Reading the interface of a minibinder against archaeal Rpo4

A tyrosine stands out from a helix at the binding site of Rpo4, a subunit of archaeal DNA-directed RNA polymerase. The site also includes nonpolar helical surface and an exposed strand. Structures and outcomes here are all computed, so each statement about binding is a prediction and none is a measurement.

Target: MPPKVLSEKCLTLSEVKELLEEREKEGRLSHAQKATLDYVRLFSKLSASKSRELVNLLVEKYELKELTATQIVNVLPQTVDELKVFLAYETKSFRKEELEGMVNLIREFSEKPE

Starting binder, 67 residues: MDRVLIAAYETEFEDDNGTYTVVALYYFDLKTGELTVQYISLDDEPSDEVLEAAYERARKRAEELRR

The two are predicted to dock like this:
Amino acid sequence: MPPKVLSEKCLTLSEVKELLEEREKEGRLSHAQKATLDYVRLFSKLSASKSRELVNLLVEKYELKELTATQIVNVLPQTVDELKVFLAYETKSFRKEELEGMVNLIREFSEKPE
Amino acid sequence: MDRVLIAAYETEFEDDNGTYTVVALYYFDLKTGELTVQYISLDDEPSDEVLEAAYERARKRAEELRR
Repeated sequence: MPPKVLSEKCLTLSEVKELLEEREKEGRLSHAQKATLDYVRLFSKLSASKSRELVNLLVEKYELKELTATQIVNVLPQTVDELKVFLAYETKSFRKEELEGMVNLIREFSEKPE
Repeated sequence: MDRVLIAAYETEFEDDNGTYTVVALYYFDLKTGELTVQYISLDDEPSDEVLEAAYERARKRAEELRR
């Protein structure tokens, strides 16, 4: 009987980091996985829990696709112009107030990354 | 610096023997333009059927992520 997908979640860089750090403590990282851990340590900025919280807020409040919200959280754009780069693949348009609201939310999380 | 992690997905599979979680990491190679996938199984020894389902799912997503 073929396997069934029960659930799926797009992970932030910070969540990948947390997962790999747990495996590192158990001595279970391949060489390729260790290279990934180096990568995500360099670029992640929020704790895993804060990164997930921000993704959920962006999806719930602004109806972003999960991948879009995750990419935003991985980068934390600080201006509307930077944010718009990630919104190019969204099917809806956003009002100026919504764009400013997203940037304000991103800045708030950037100030309290843990 | 040769590759960028562009997406990561955690998928929970169920078969007759139980549930298994697999993480697929999608890398884009900046020099070759190739997209490759690395897998992490969060459970001990998932069945061959779960692994094949994870591989097929990742292949489809890799096609969607190409631009």

The binder's first strand pairs with the target's backbone from Lys4 to Leu11. Its second and third strands meet the target's helices, and its own helix lies by target Pro3 and Glu8. Substitutions always refer to the binder. Each mutant is built on and compared with the incumbent, the best design so far.

What do E14F and Q38S do to the starting design?

Prediction: The calculation has no preference. In the binder's first strand, Phe14 keeps the backbone hydrogen bond to target Lys4 and the contact with Leu6, and also reaches the target's Met1. In the third strand, Ser38 gives up glutamine's contacts with target Ala32 and Gln33. The changes may be minor or may cancel.

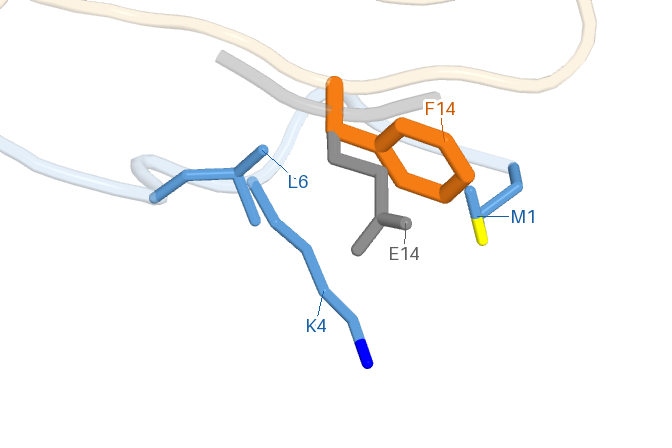
E14F is shown with target Met1, Lys4 and Leu6, the old side chain in gray, the new in orange and the target in blue. Here and below, any dashes link polar atoms that lie close in one sampled model; the text goes by what most predictions agree on, which may be fewer bonds.

How does a mutant with Y9W and I40H fare?

Prediction: It comes out far behind. The binder's Trp9 adds target Lys9 and Leu67 to tyrosine's partners, Glu8 and Cys10. Its His40, in the third strand, hydrogen bonds to target Gln33 but loses isoleucine's contacts with Leu19 and Arg23. Lost nonpolar cover or crowding by tryptophan could be responsible.

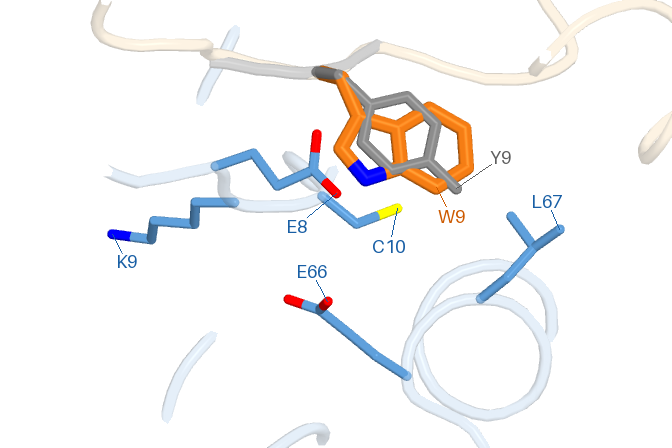
Y9W is shown with target Glu8, Lys9, Cys10 and Leu67.

What follows from L42W with R61K?

Prediction: The modelled interface deteriorates. Lys61, on the binder's helix, preserves the salt bridge to target Glu8. Loop residue Trp42 touches target Arg23 as well as Leu19, but binder Ile40 loses Leu19 and binder Val23 loses target Leu11. The large ring may displace its neighbors, though lysine could also contribute.

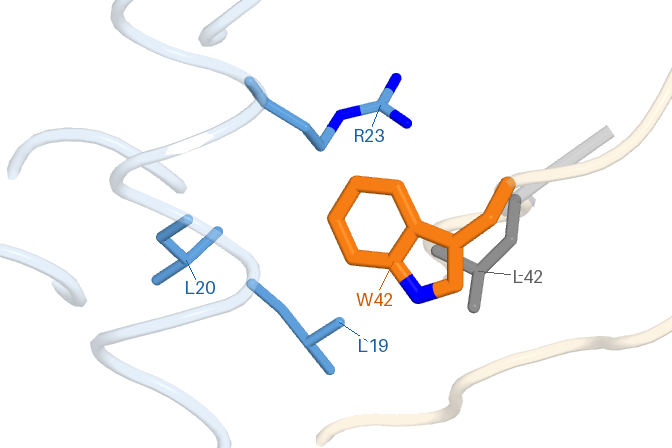
L42W is shown with target Leu19, Leu20 and Arg23.

Does D16E, in a binder loop, matter?

Prediction: The mutant comes out level. Aspartate only grazes the target's Met1, and glutamate carries the same charge without finding a lasting partner.

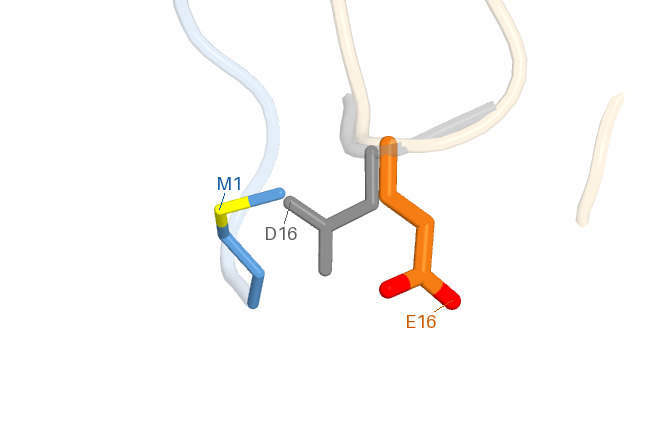
D16E is shown with target Met1.

What about L5M and E10I, both in the first strand?

Prediction: This mutant is expected to be a stronger binder, and it becomes the incumbent. Binder Met5 retains leucine's contacts with target Leu13 and Tyr39 and gains a backbone hydrogen bond to that tyrosine. Binder Ile10 keeps the backbone pairing with target Lys9 and the contact with Leu11, and now rests against Lys9 too. Flexible methionine may settle more easily, and isoleucine suits a strand with nonpolar neighbors, but the credit cannot be divided.

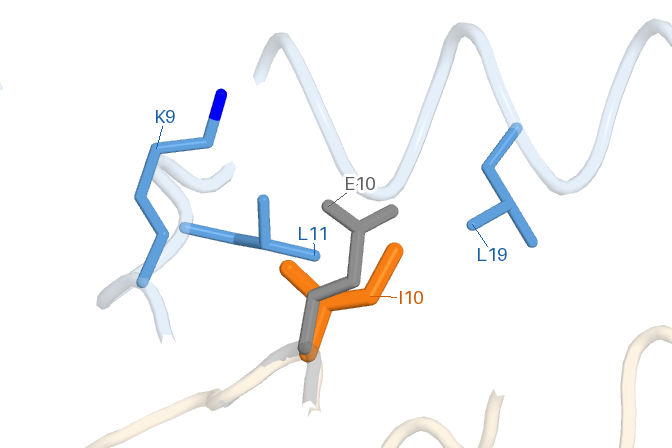
E10I is shown with target Lys9, Leu11 and Leu19.

How does L42M compare with this incumbent?

Prediction: The two finish about even. Methionine in the binder's loop lies against target Leu19 just as leucine does, as fits a nonpolar side chain of similar size.

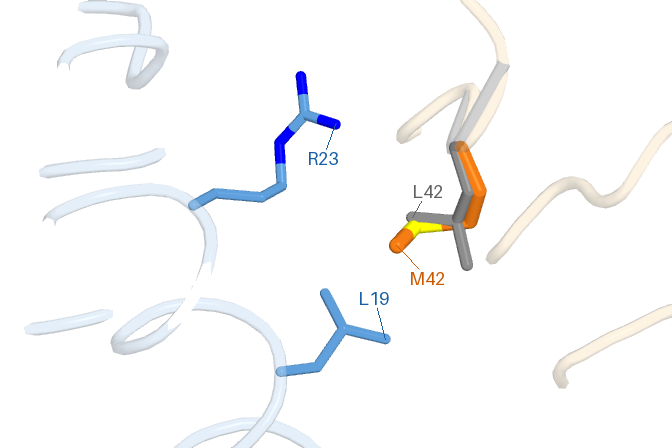
L42M is shown with target Leu19 and Arg23.

What is the effect of A7W, in the first strand?

Prediction: It is strongly disfavored by the calculation. Alanine scarcely meets target Leu67, whereas tryptophan presses against Leu67 and Gln71. Despite some new contacts elsewhere, binder Leu25 loses target Val16 and binder Gln38 loses target Ala32. The ring probably needs more room than is available and shifts the sheet.

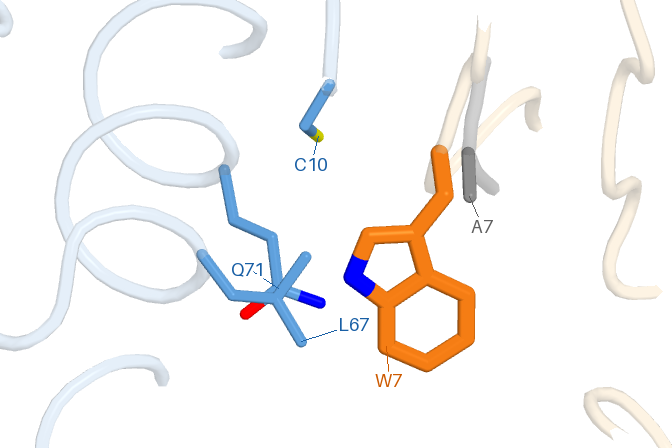
A7W is shown with target Cys10, Leu67 and Gln71.

Where do E14K and Y39F leave the design?

Prediction: The modelled interface holds steady. Binder Lys14 reverses the charge yet still pairs with the backbone of target Lys4 and touches Leu6, suggesting that the main chain matters most here. The binder's own residue 39, in the third strand, only brushes target Gln33, with or without its hydroxyl.

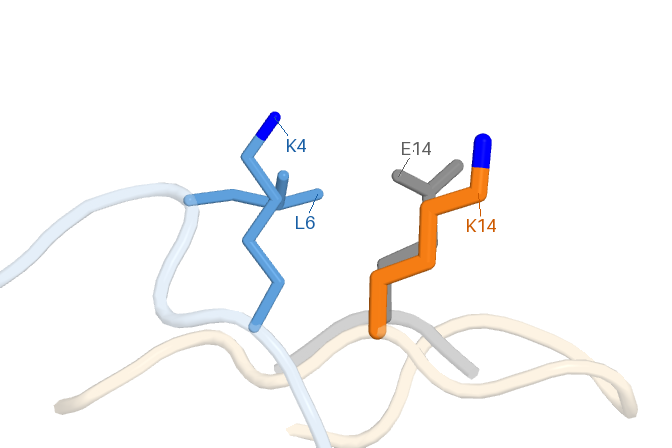
E14K is shown with target Lys4 and Leu6.

What happens with I6A and E12M in the first strand?

Prediction: The mutant is expected to be a weaker binder. Binder Met12 maintains backbone pairing with target Leu6 and Ser7 but lacks glutamate's side-chain hydrogen bond to Ser7. Binder residue 6 has only marginal contact with target Leu67 and Gln71, before and after. This pair alone cannot show which change is costly.

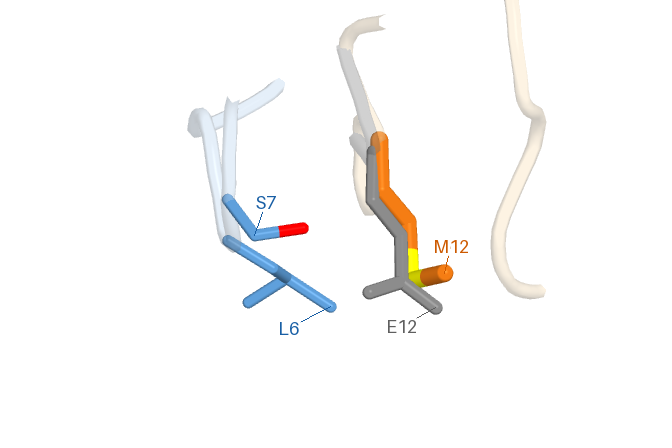
E12M is shown with target Leu6 and Ser7.

Does R3Q, early in the same strand, change anything?

Prediction: The calculation rates it about the same. Arginine skims target Ala35, Thr36 and Tyr39, and glutamine skims only Tyr39. Binder Gln38 loses its hydrogen bond to the backbone of target Ala32, but neither that bond nor the charge seems essential.

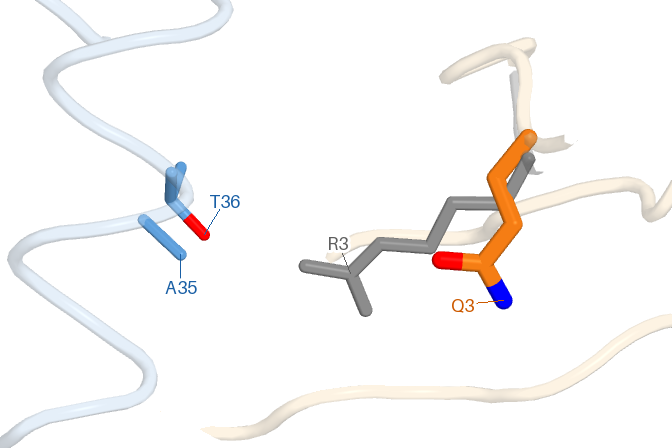
R3Q is shown with target Ala35 and Thr36.

How does E12M fare by itself?

Prediction: It ties with the incumbent. The side-chain bond to target Ser7 again disappears while the backbone pairing survives. The earlier decline therefore points to I6A, alone or in combination. The contacts do not explain this, although alanine is a poorer strand former than isoleucine.

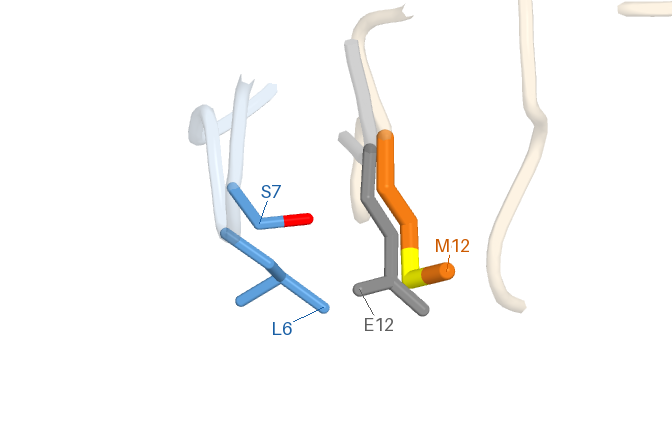
E12M is shown with target Leu6 and Ser7.

What does V4L do in the first strand?

Prediction: The expected binding is essentially unchanged. Both side chains sit at the fringe of target Tyr39. The backbone of binder Ser41 loses its hydrogen bond to target Arg23 at no evident cost.

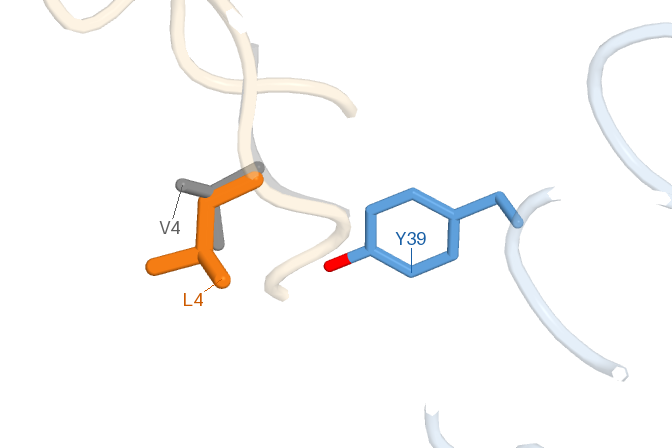
V4L is shown with target Tyr39.

What is the result of I10K?

Prediction: Neither design comes out ahead. Binder Lys10 loses the side-chain contact with target Lys9 but keeps their backbone pairing and still touches Leu11, perhaps through its hydrocarbon stem. Isoleucine thus seems dispensable, which hints at a role for Met5 in the earlier gain without isolating it.

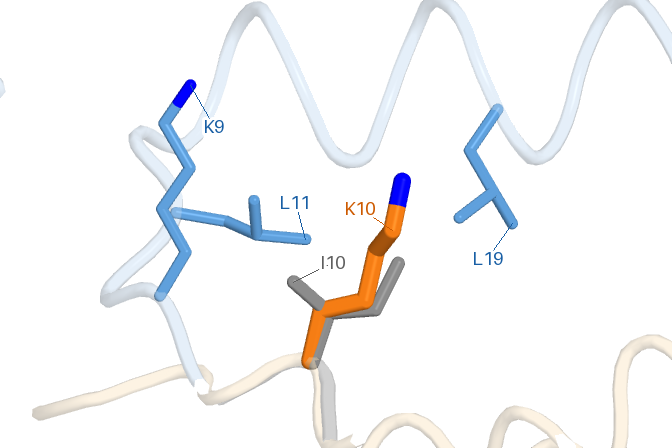
I10K is shown with target Lys9, Leu11 and Leu19.

How does Y27W, in the second strand, compare?

Prediction: The modelled interface improves, making this mutant the incumbent. Tyrosine hydrogen bonds to target Thr36, whereas tryptophan lies against both Thr36 and the target's Tyr39. Binder Leu25 loses its contact with Thr36, and binder Gln38 parts from target Ala32. The broader ring probably covers enough of this helix to outweigh those losses.

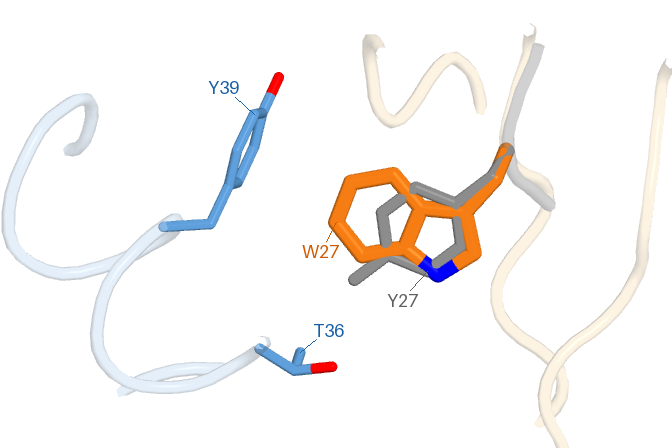
Y27W is shown with target Thr36 and Tyr39.

What comes of V50T, on the binder's helix?

Prediction: The mutant keeps pace with the incumbent. Threonine resembles valine in shape but is more polar, and it retains only a glancing contact with target Pro3. Binder Phe13 also loses Pro3, so this edge apparently tolerates some loosening.

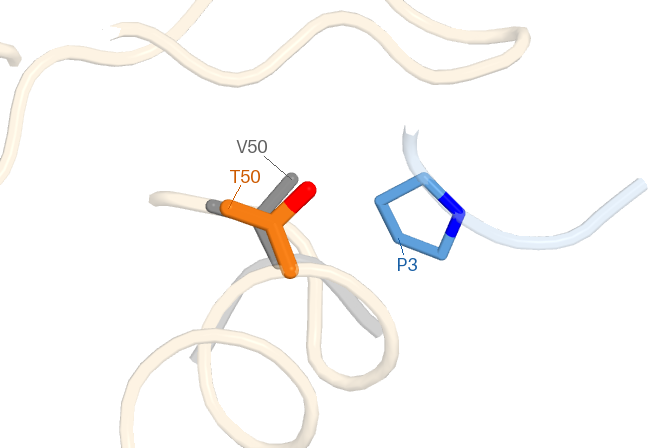
V50T is shown with target Pro3.

What about M5Q together with A7V?

Prediction: The pair falls far behind in the prediction. Binder Gln5 abandons target Leu13 and Tyr39 and hydrogen bonds to Gln71 instead, while binder Val7 bears on target Leu67. The binder shifts, losing the bond from its Ile6 backbone to target Gln71 and the salt bridge from its Asp44 to target Arg28. Polarity at position 5, bulk at position 7, or both may be the cause.

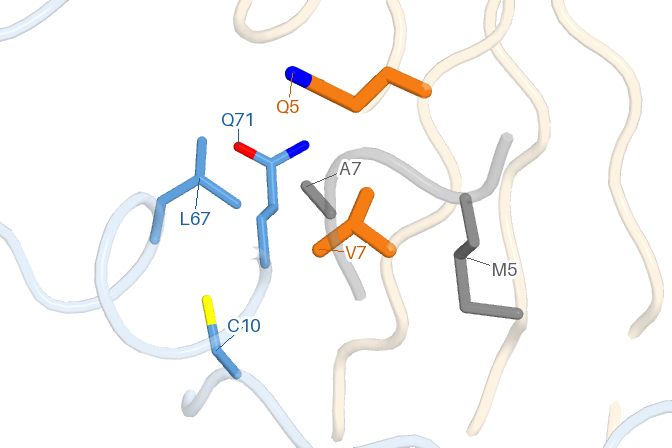
M5Q and A7V are shown with target Cys10, Leu67 and Gln71, with the old binder laid onto the new pose.

How does L42M fare with Trp27 in place?

Prediction: Again the calculation sees little difference. Methionine keeps the contact with target Leu19. Binder Ile40 slips off target Gln33 and binder Arg57 lies less closely against target Glu8, with no apparent penalty.

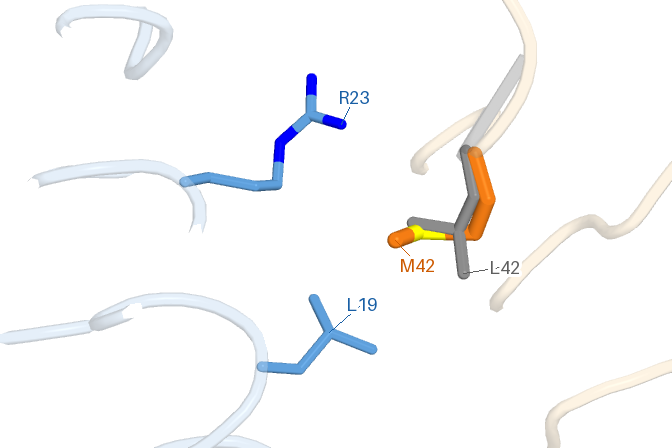
L42M is shown with target Leu19 and Arg23.

What do V4I and A7W do together?

Prediction: The mutant is expected to be a much weaker binder. Binder Ile4 stays peripheral to target Tyr39, while binder Trp7 pushes up against target Leu67. Since A7W alone caused a large decline earlier, crowding at position 7 is the likelier explanation.

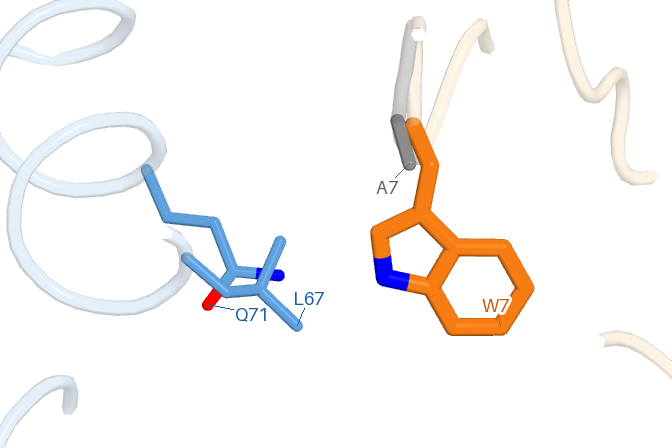
A7W is shown with target Leu67 and Gln71.

The best design overall carries L5M, E10I and Y27W. It comes out ahead of the start in the prediction, and its interface is modelled with confidence.

Final binder: MDRVMIAAYITEFEDDNGTYTVVALYWFDLKTGELTVQYISLDDEPSDEVLEAAYERARKRAEELRR

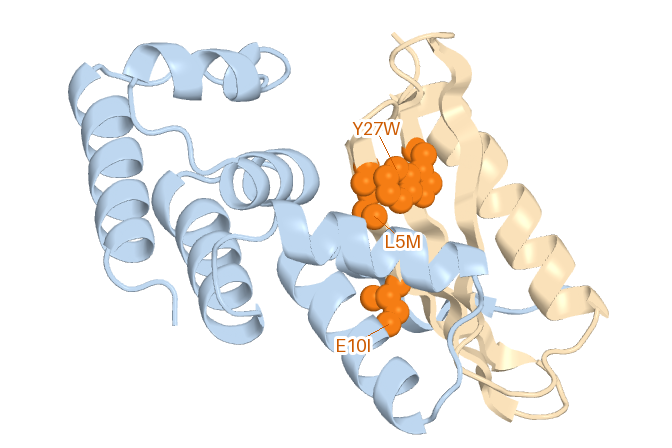
The final complex shows the target in pale blue, the binder in pale orange and the side chains that differ from the start as orange spheres.

What does this target want from a binder? The predictions favor a strand whose positions 8, 10, 12 and 14 pair with the target's backbone from Lys4 to Leu11, with considerable freedom of side chain at the last three. They favor nonpolar cover around target Tyr39, with methionine at binder position 5 reaching target Leu13 and tryptophan at 27 reaching target Thr36. Leucine or methionine suits binder position 42 beside target Leu19. Binder Tyr9, Ile40 and Ile6 are best kept, as are Arg57 and Arg61 opposite target Glu8, though none was changed alone.

Above all, the predictions favor keeping binder position 7 as small as alanine, since every mutant enlarging it beside target Leu67 falls far behind. Glutamine at 5, alanine at 6, histidine at 40 and tryptophan at 9 or 42 also warrant caution, although each appears only alongside another substitution.